# Anti-sigma factor (Oceanospirillaceae): substitutions in a 93-residue minibinder

The target is an anti-sigma factor from Oceanospirillaceae.

Target sequence: MLINADLAEPAIVRSDHYEWSPSPQKGVERMMLDRIGEEKARATTIVRYQEGSSFPLHPHPGGEEIFVLDGTFCDETGSFPKGTYIRNPPNSVHSPFCPDGATIFVKLRQMHDTENHFLRVDTLDPDNWVNHQNGRNECLLHQDEHEFVSLQILRPQSIFNAPVGALVEWLIIKGEVFFSGEVHAAGSWIRLPKGSLKQLMTKDQGSCFYQKVVKA

Starting binder sequence: QRWNVNADFAKLSPRKRDLAMKYSEEYVDQLPKYKTKKEIFDFNVSLLMKIFKELGLDTSEKEVADALANSKEPPEAAFLKVLMIYLMKLPDN

Predicted starting complex, target first:
């Protein structure tokens, strides 16, 4: 299965164009954003767990990143409410469960095999945020030699530029942004290849978005 | 300190890892039927007793219930923790 599989091309999924599909696990639905493969896919997905649903014990051969968009995502290591960022290293195992349901942003099989630490970041904790002079707020989620992952908050009437030389991925979490003259509300996902212009703007409302910058 | 599932899983032989994943699937498939902590606890006891009988492990209902109650984990994780403890006791042959 190939969905937005060419990383050299821009990819956009608007929040009002979501197409939910069932997952193999009952009570779990997927909105596929990008995908290369079937069962063992490199994938970026919005996943929705119904109340009381779970997923069985399984390993993650290429690692797993999660951002909790709504509800509470649980596993053996804790209970992770909305605003929690999670990294599970390659070949880690867990059996997630969602007694109150959850919606998560998930990236599978995209970590380097040298990563070996578990990460949990509470982005609702103000101590995890840096205030920049231009009024932009930033929460560092993860940084290594391959990528820089953050949440960004823009005030109204702002312009934000990401590096032209990098592959950049945005998920709009709150509010809306303007990209290439079009509005993108919360849930919208944008991936831009190296060499493309990477400018977001806000107008009457601020915005919060996830950003991954893939280096070199 | 929460249970280190990765450390315990790594101690299992490949056959026991397959069993842990198989029984986790059976657990997850049935778990949505149960809502209260008591219902989930009773289900955990019942399913573990069925599993341990299938595996030829000599356990009592009281022993299993005590193991679950003493696990210090949420009910969902308690099931898996107790399952892995008893899988470690299972002969590999």

All structures, contacts and binding outcomes described here are computed predictions; none has been measured.

## F9→R

The substitution F9→R, on the binder's first helix, ranks worse than the starting design, which remains the working design. F9 packs against target L57 and V93. In the mutant, R9 keeps V93 but loses L57, and binder M21 also lets go of L57, while binder R2 gives up its hydrogen bond to the backbone of target E76. A likely reason is that a charged side chain is a poor replacement for an aromatic ring between two hydrophobic residues.

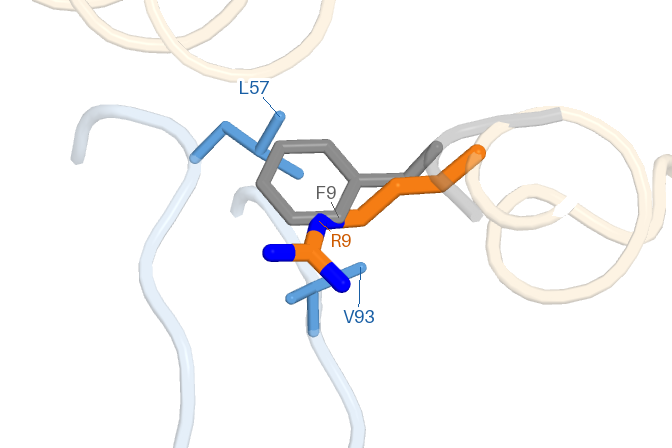
Close-up of F9→R, with the old side chain in gray, the new one in orange and target residues L57 and V93 in blue. Each close-up shows one of several predicted models, with close polar atoms joined by dashes; the text counts only contacts that most of the models share.

## R2→H / W3→Y / V28→Y

This mutant combines R2→H and W3→Y in the N-terminal loop with V28→Y on helix 2, and it ranks far worse than the working design, which is kept. Before the change, R2 hydrogen-bonds to the backbone of target D75 and E76 and packs on T77, W3 lies against target E76, and V28 sits among target Q25, S54, F55 and P56. The prediction no longer settles on a reliable placement for the mutant, so its new contacts cannot be interpreted. Tyrosine may be too large for the place V28 fills, but the three substitutions cannot be separated.

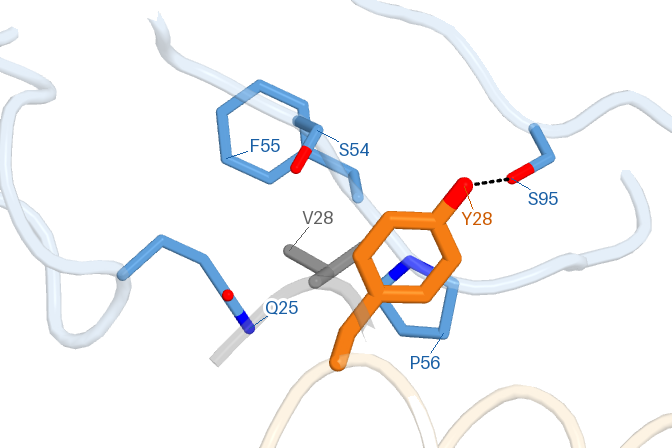
Close-up of V28→Y from the triple mutant, with target residues Q25, S54, F55, P56 and S95.

## E25→Q

With E25→Q on helix 2, the mutant ranks better than the starting design and becomes the working design. E25 packs on target P56 and does nothing more. Q25 keeps that packing and adds a hydrogen bond to the target's own Q25. The change removes a negative charge while barely altering size, and the gain plausibly comes from an uncharged amide pairing well with the amide opposite it.

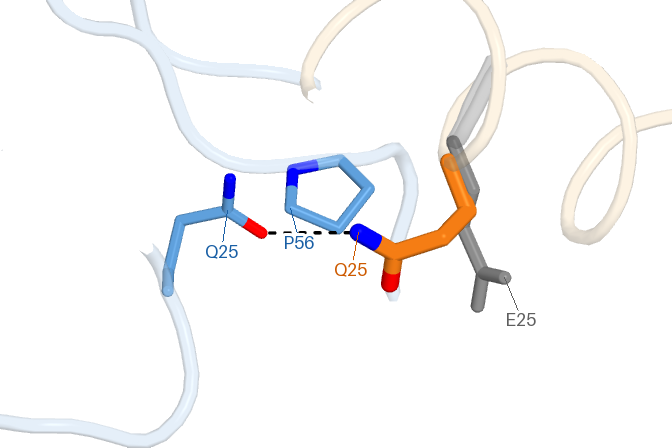
Close-up of E25→Q, with target residues Q25 and P56.

## S24→W / Q25→L / P74→I

The mutant carrying S24→W and Q25→L on helix 2 and P74→I in a loop ranks far worse, and the working design stands. S24 packs on target P56 and L57 and hydrogen-bonds to the backbone of L57; binder Q25 bonds to target Q25; P74 rests on target F97. No dependable binding arrangement is predicted once all three are replaced. Tryptophan and leucine cannot reproduce the side-chain hydrogen bonds of serine and glutamine in the same way, which may contribute, though the share of each substitution is unknown.

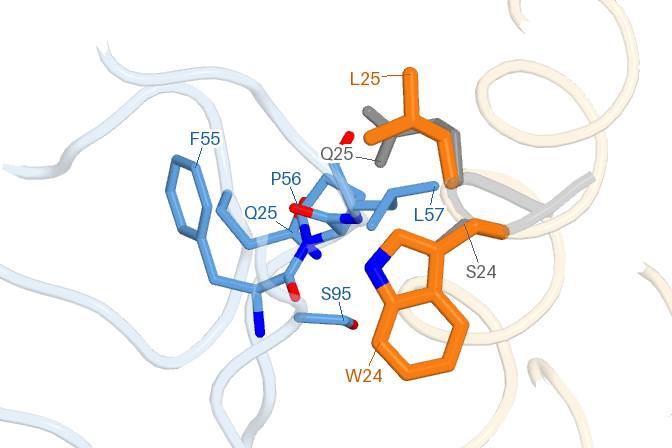
Close-up of S24→W and Q25→L, the mutant laid onto the earlier design's pose, with target residues Q25, F55, P56, L57 and S95.

## N6→I / M21→W / Q25→W

Here N6→I on helix 1 joins M21→W and Q25→W on helix 2. The result ranks far worse, so nothing is carried forward. N6 packs on target S92 and hydrogen-bonds to the backbone of V93, M21 packs on L57, and binder Q25 holds target Q25 and P56. The mutant's predicted position is too uncertain to show what replaces these contacts. One possible factor is the loss of polar groups at positions 6 and 25, compounded by two bulky tryptophans, but the combination hides which matters.

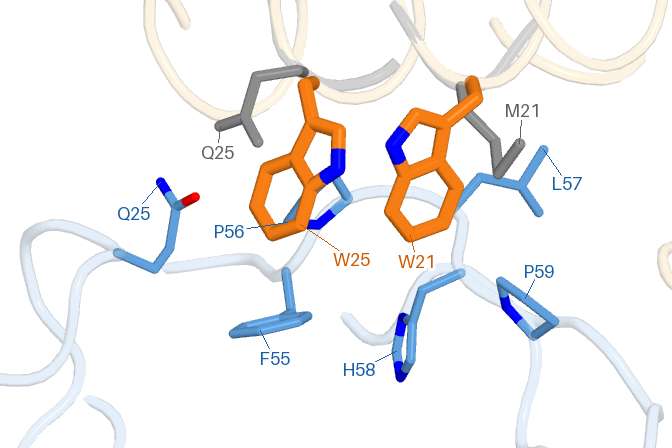
Close-up of M21→W and Q25→W, the mutant laid onto the earlier design's pose, with target residues Q25, F55, P56, L57, H58 and P59.

## F9→W / R15→Y / M84→F

Combining F9→W on helix 1, R15→Y on helix 2 and M84→F on helix 5 gives a mutant that ranks better; all three substitutions enter the working design. W9 still packs on target L57 and V93, and F84 still packs on L57 as M84 did. Position 15 has no steady contact with the target before or after. Elsewhere, binder V5 gains packing on V93, while binder D29 loses a hydrogen bond to target Q25. Larger aromatic surface at positions 9 and 84 may help cover these hydrophobic residues, but the trial does not show which substitution earns the improvement.

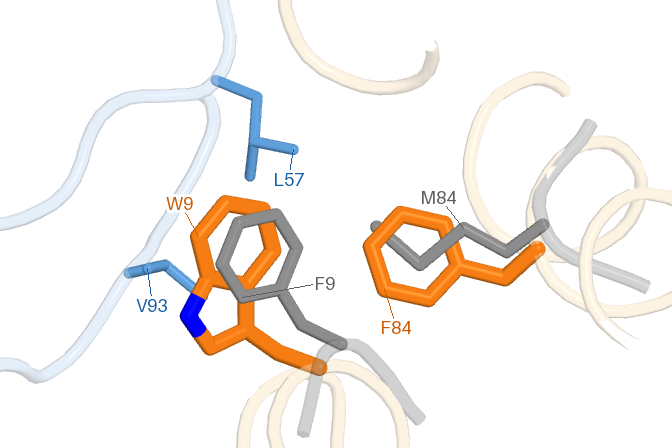
Close-up of F9→W and M84→F, with target residues L57 and V93.

## A77→V

Mutant A77→V, on helix 5, ranks worse than the working design and is set aside. A77 only grazes target E76 and F97, whereas V77 packs firmly on both. That local gain comes with losses at binder R2, which drops its hydrogen bond to the backbone of D75 and its packing on target E76 and T77. The extra bulk may disturb the neighboring fit, so more contact at one position does not mean a better interface overall.

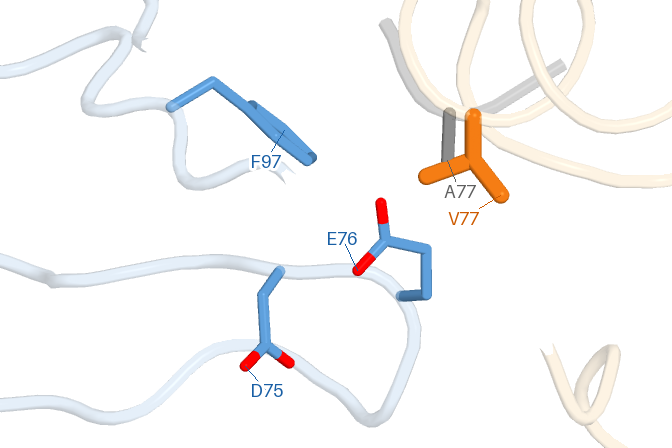
Close-up of A77→V, with target residues D75, E76 and F97.

## R2→P / M21→I / V28→L

The substitutions are R2→P in the N-terminal loop and M21→I and V28→L on helix 2. Together they rank far worse, leaving the working design unchanged. P2 has only a faint contact with target E76 in place of arginine's backbone hydrogen bonds and packing. I21 touches L57 and P59 lightly, where M21 packs on L57. L28, by contrast, retains V28's packing on S54, F55 and P56. Binder W3 also leaves target E76, and binder Q25 loses its bond to target Q25. Proline has no polar side chain with which to replace arginine's hydrogen bonds, a probable part of the decline, though not an isolated one.

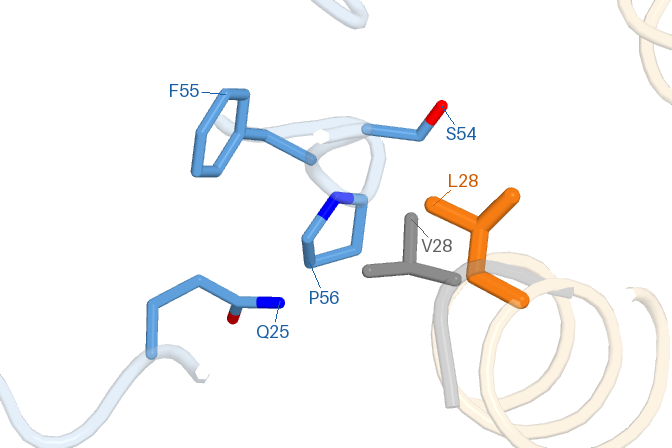
Close-up of V28→L from the triple mutant, with target residues Q25, S54, F55 and P56.

## A20→L / M21→F / E73→Y

A20→L and M21→F on helix 2, together with E73→Y in a loop, produce a mutant that ranks far worse. The working design is retained. The binder now sits differently on the target: F21 packs on P59 and N91 instead of L57, and L20 brushes V93 where A20 brushed L57. Y73 gains a hydrogen bond to the backbone of target E76 and packs on E76 and F97, yet this does not offset the whole. Added bulk on helix 2 may favor the altered placement, but the contribution of each substitution is unresolved.

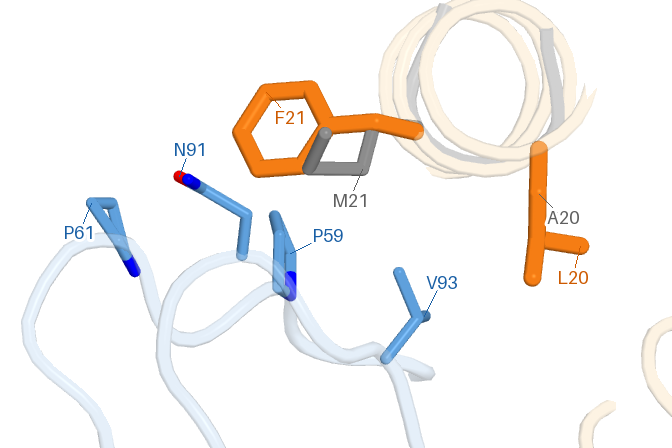
Close-up of A20→L and M21→F, the old binder laid onto the new pose, with target residues P59, P61, N91 and V93.

## R2→K / Q25→A / A77→G

This mutant has R2→K in the N-terminal loop, Q25→A on helix 2 and A77→G on helix 5. It ranks far worse and is not adopted. K2 keeps arginine's positive charge but only skims target E76, T77 and G78, without the backbone hydrogen bonds. A25 still packs on P56 but loses the bond to target Q25, and G77 has no steady contact. Charge alone therefore does not seem to reproduce what arginine does at position 2, and alanine lacks the amide needed at position 25; their separate costs remain unknown.

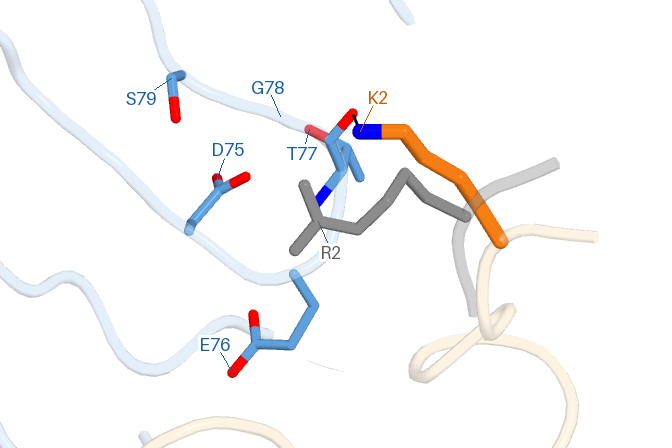
Close-up of R2→K from the triple mutant, with target residues D75, E76, T77, G78 and S79.

## V5→R

A single substitution on helix 1, V5→R, ranks far worse, and V5 stays. In the working design it packs on target E76 and V93. The arginine mutant has no trustworthy predicted placement, so what R5 would touch is unclear. Although target E76 carries a negative charge, a positive partner does not help here; the likely problem is putting a long, charged side chain where a small hydrophobic one fits beside V93.

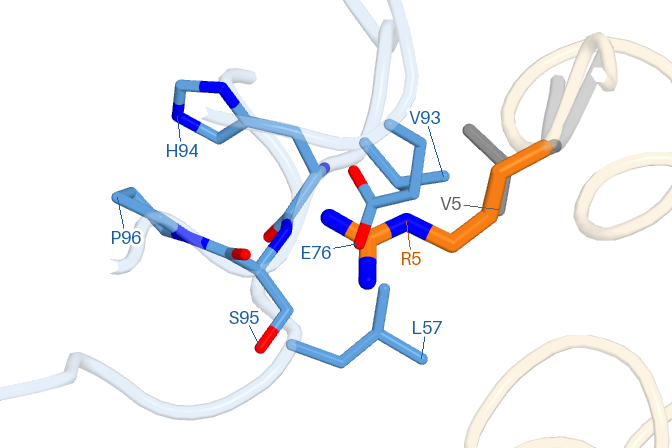
Close-up of V5→R, the mutant laid onto the earlier design's pose, with target residues L57, E76, V93, H94, S95 and P96.

## E76→Q

On helix 5, the binder's E76→Q ranks better, and the substitution joins the working design. Binder E76 packs on target F97. Q76 preserves that packing and adds hydrogen bonds to target S54 and S95, and to the backbone of S95 and P96. As size hardly changes, the advantage probably lies in exchanging a negative charge for a neutral amide, which can both donate and accept hydrogen bonds in this polar stretch.

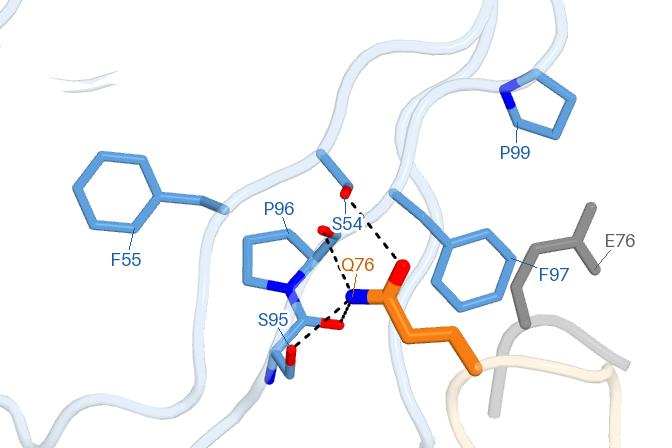
Close-up of binder E76→Q, with target residues S54, F55, S95, P96, F97 and P99.

## M21→L

M21→L on helix 2 ranks about level with the working design, which is left as it is. Both side chains pack on target L57. Leucine and methionine are similar in size and both hydrophobic, which probably explains why the exchange makes little difference.

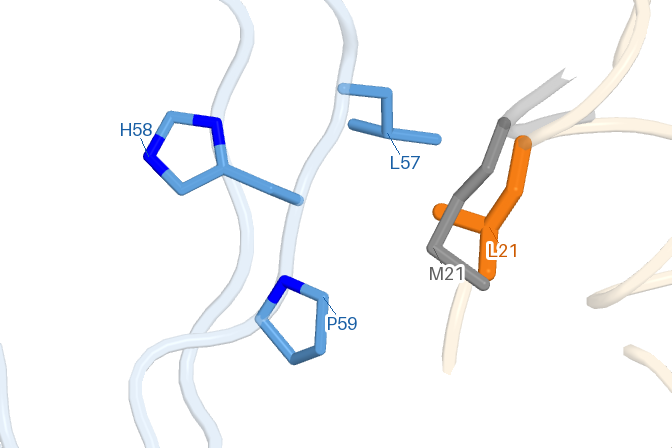
Close-up of M21→L, with target residues L57, H58 and P59.

## A77→D

Placing aspartate at position 77 of helix 5, A77→D, ranks worse, and alanine is kept. A77 lightly touches target E76. D77 packs on that residue but brings a second negative charge close to it, and binder M21 loses its packing on L57. Repulsion between like charges is the most direct explanation for the decline.

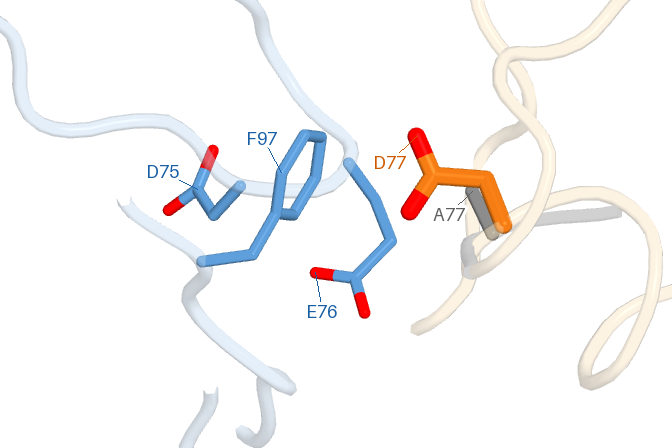
Close-up of A77→D, with target residues D75, E76 and F97.

## L80→K

The helix 5 substitution L80→K ranks far worse, so the working design does not change. L80 makes only light contact with target L57, E76 and S95, yet replacing it leaves the prediction without a firm binding arrangement. Those modest contacts do not fully account for so large a drop. Swapping a hydrophobic side chain for a charged one near L57 may be part of it.

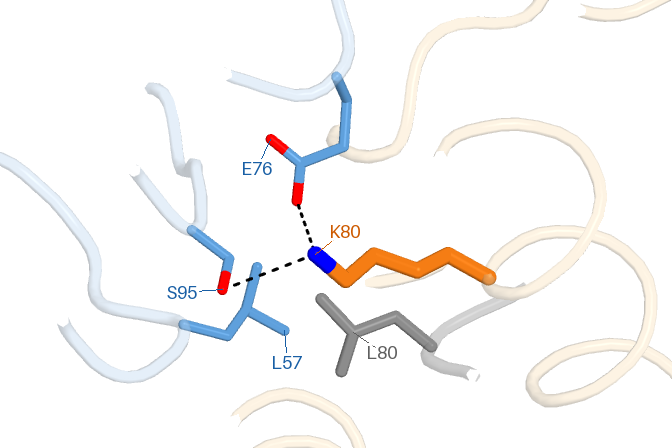
Close-up of L80→K, with target residues L57, E76 and S95.

## R2→Y / Q25→R / F84→Q

With R2→Y in the N-terminal loop, Q25→R on helix 2 and F84→Q on helix 5, the mutant ranks far worse and is dropped. R2 hydrogen-bonds to the backbone of D75 and packs on T77, binder Q25 bonds to target Q25 and packs on P56, and F84 packs on L57. None of the replacements can be placed with assurance. Glutamine offers less hydrophobic surface to L57 than phenylalanine, a plausible cost, but it cannot be separated from the other changes.

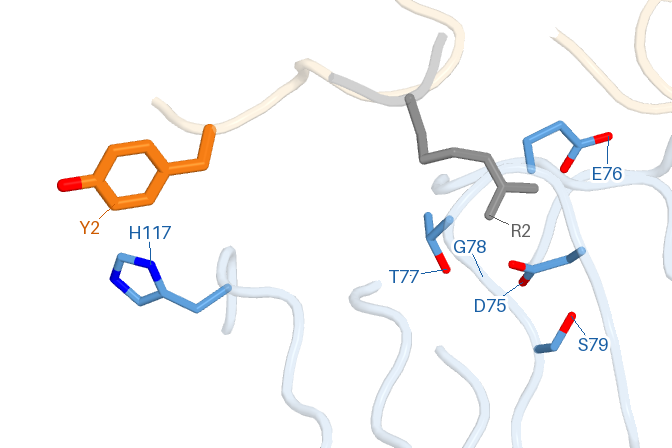
Close-up of R2→Y, the mutant laid onto the earlier design's pose, with target residues D75, E76, T77, G78, S79 and H117.

## W3→H / S24→V / F84→M

W3→H in the N-terminal loop, S24→V on helix 2 and F84→M on helix 5 together rank far worse; the working design is unaltered. W3 packs on target E76, S24 packs on P56 and L57 while hydrogen-bonding to the backbone of L57, and F84 packs on L57. The mutant's pose is too uncertain to compare contact by contact. Valine has no hydroxyl to make serine's hydrogen bond, which may matter, but the trial does not isolate it.

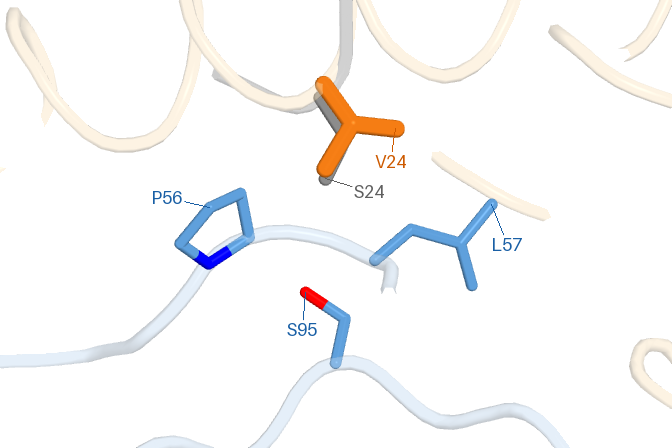
Close-up of S24→V, the mutant laid onto the earlier design's pose, with target residues P56, L57 and S95.

## The final design

The overall best is the working design carrying F9→W, R15→Y, E25→Q, E76→Q and M84→F. It is predicted to rank far better than the starting design, with a confidently modelled interface.

Final binder sequence: QRWNVNADWAKLSPYKRDLAMKYSQEYVDQLPKYKTKKEIFDFNVSLLMKIFKELGLDTSEKEVADALANSKEPPQAAFLKVLFIYLMKLPDN

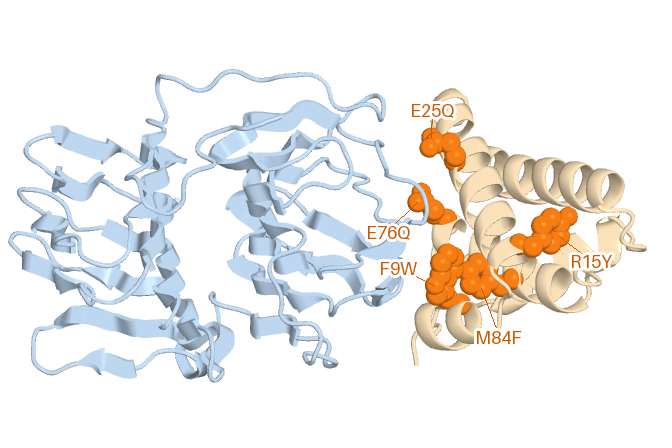
The whole final complex, with the target in pale blue, the binder in pale orange and the side chains that differ from the start as orange spheres.

## What this target wants from a binder

The predictions favor a hydrophobic core around target L57 and V93, ringed by neutral polar side chains. Position 9 wants an aromatic: phenylalanine and tryptophan both pack there, and arginine ranks worse. Position 5 wants a small hydrophobic residue, not arginine. Position 21 accepts methionine or leucine equally; isoleucine, phenylalanine and tryptophan appear only in poorly ranked combinations. Position 80 should stay hydrophobic, since lysine alone is very costly. Phenylalanine suits position 84, though its advantage over methionine is never isolated.

Glutamine is the clearest lesson at positions 25 and 76. In each case it replaces glutamate, keeps the packing and gains hydrogen bonds, to target Q25 from one and around S54, S95 and P96 from the other. Leucine, tryptophan, alanine and arginine at position 25 all occur in mutants that rank far worse, but always alongside other changes.

Arginine at position 2, asparagine at 6 and serine at 24 reach the target's backbone through their side chains and are best kept, as are W3, V28 and P74 for their packing. This advice is more tentative, because those positions change only in combinations. Position 77 favors small, uncharged alanine: valine and aspartate each rank worse alone, and glycine is tested only in company. The main things to avoid are charge against the hydrophobic core, negative charge beside target E76, and extra bulk where the fit is already close.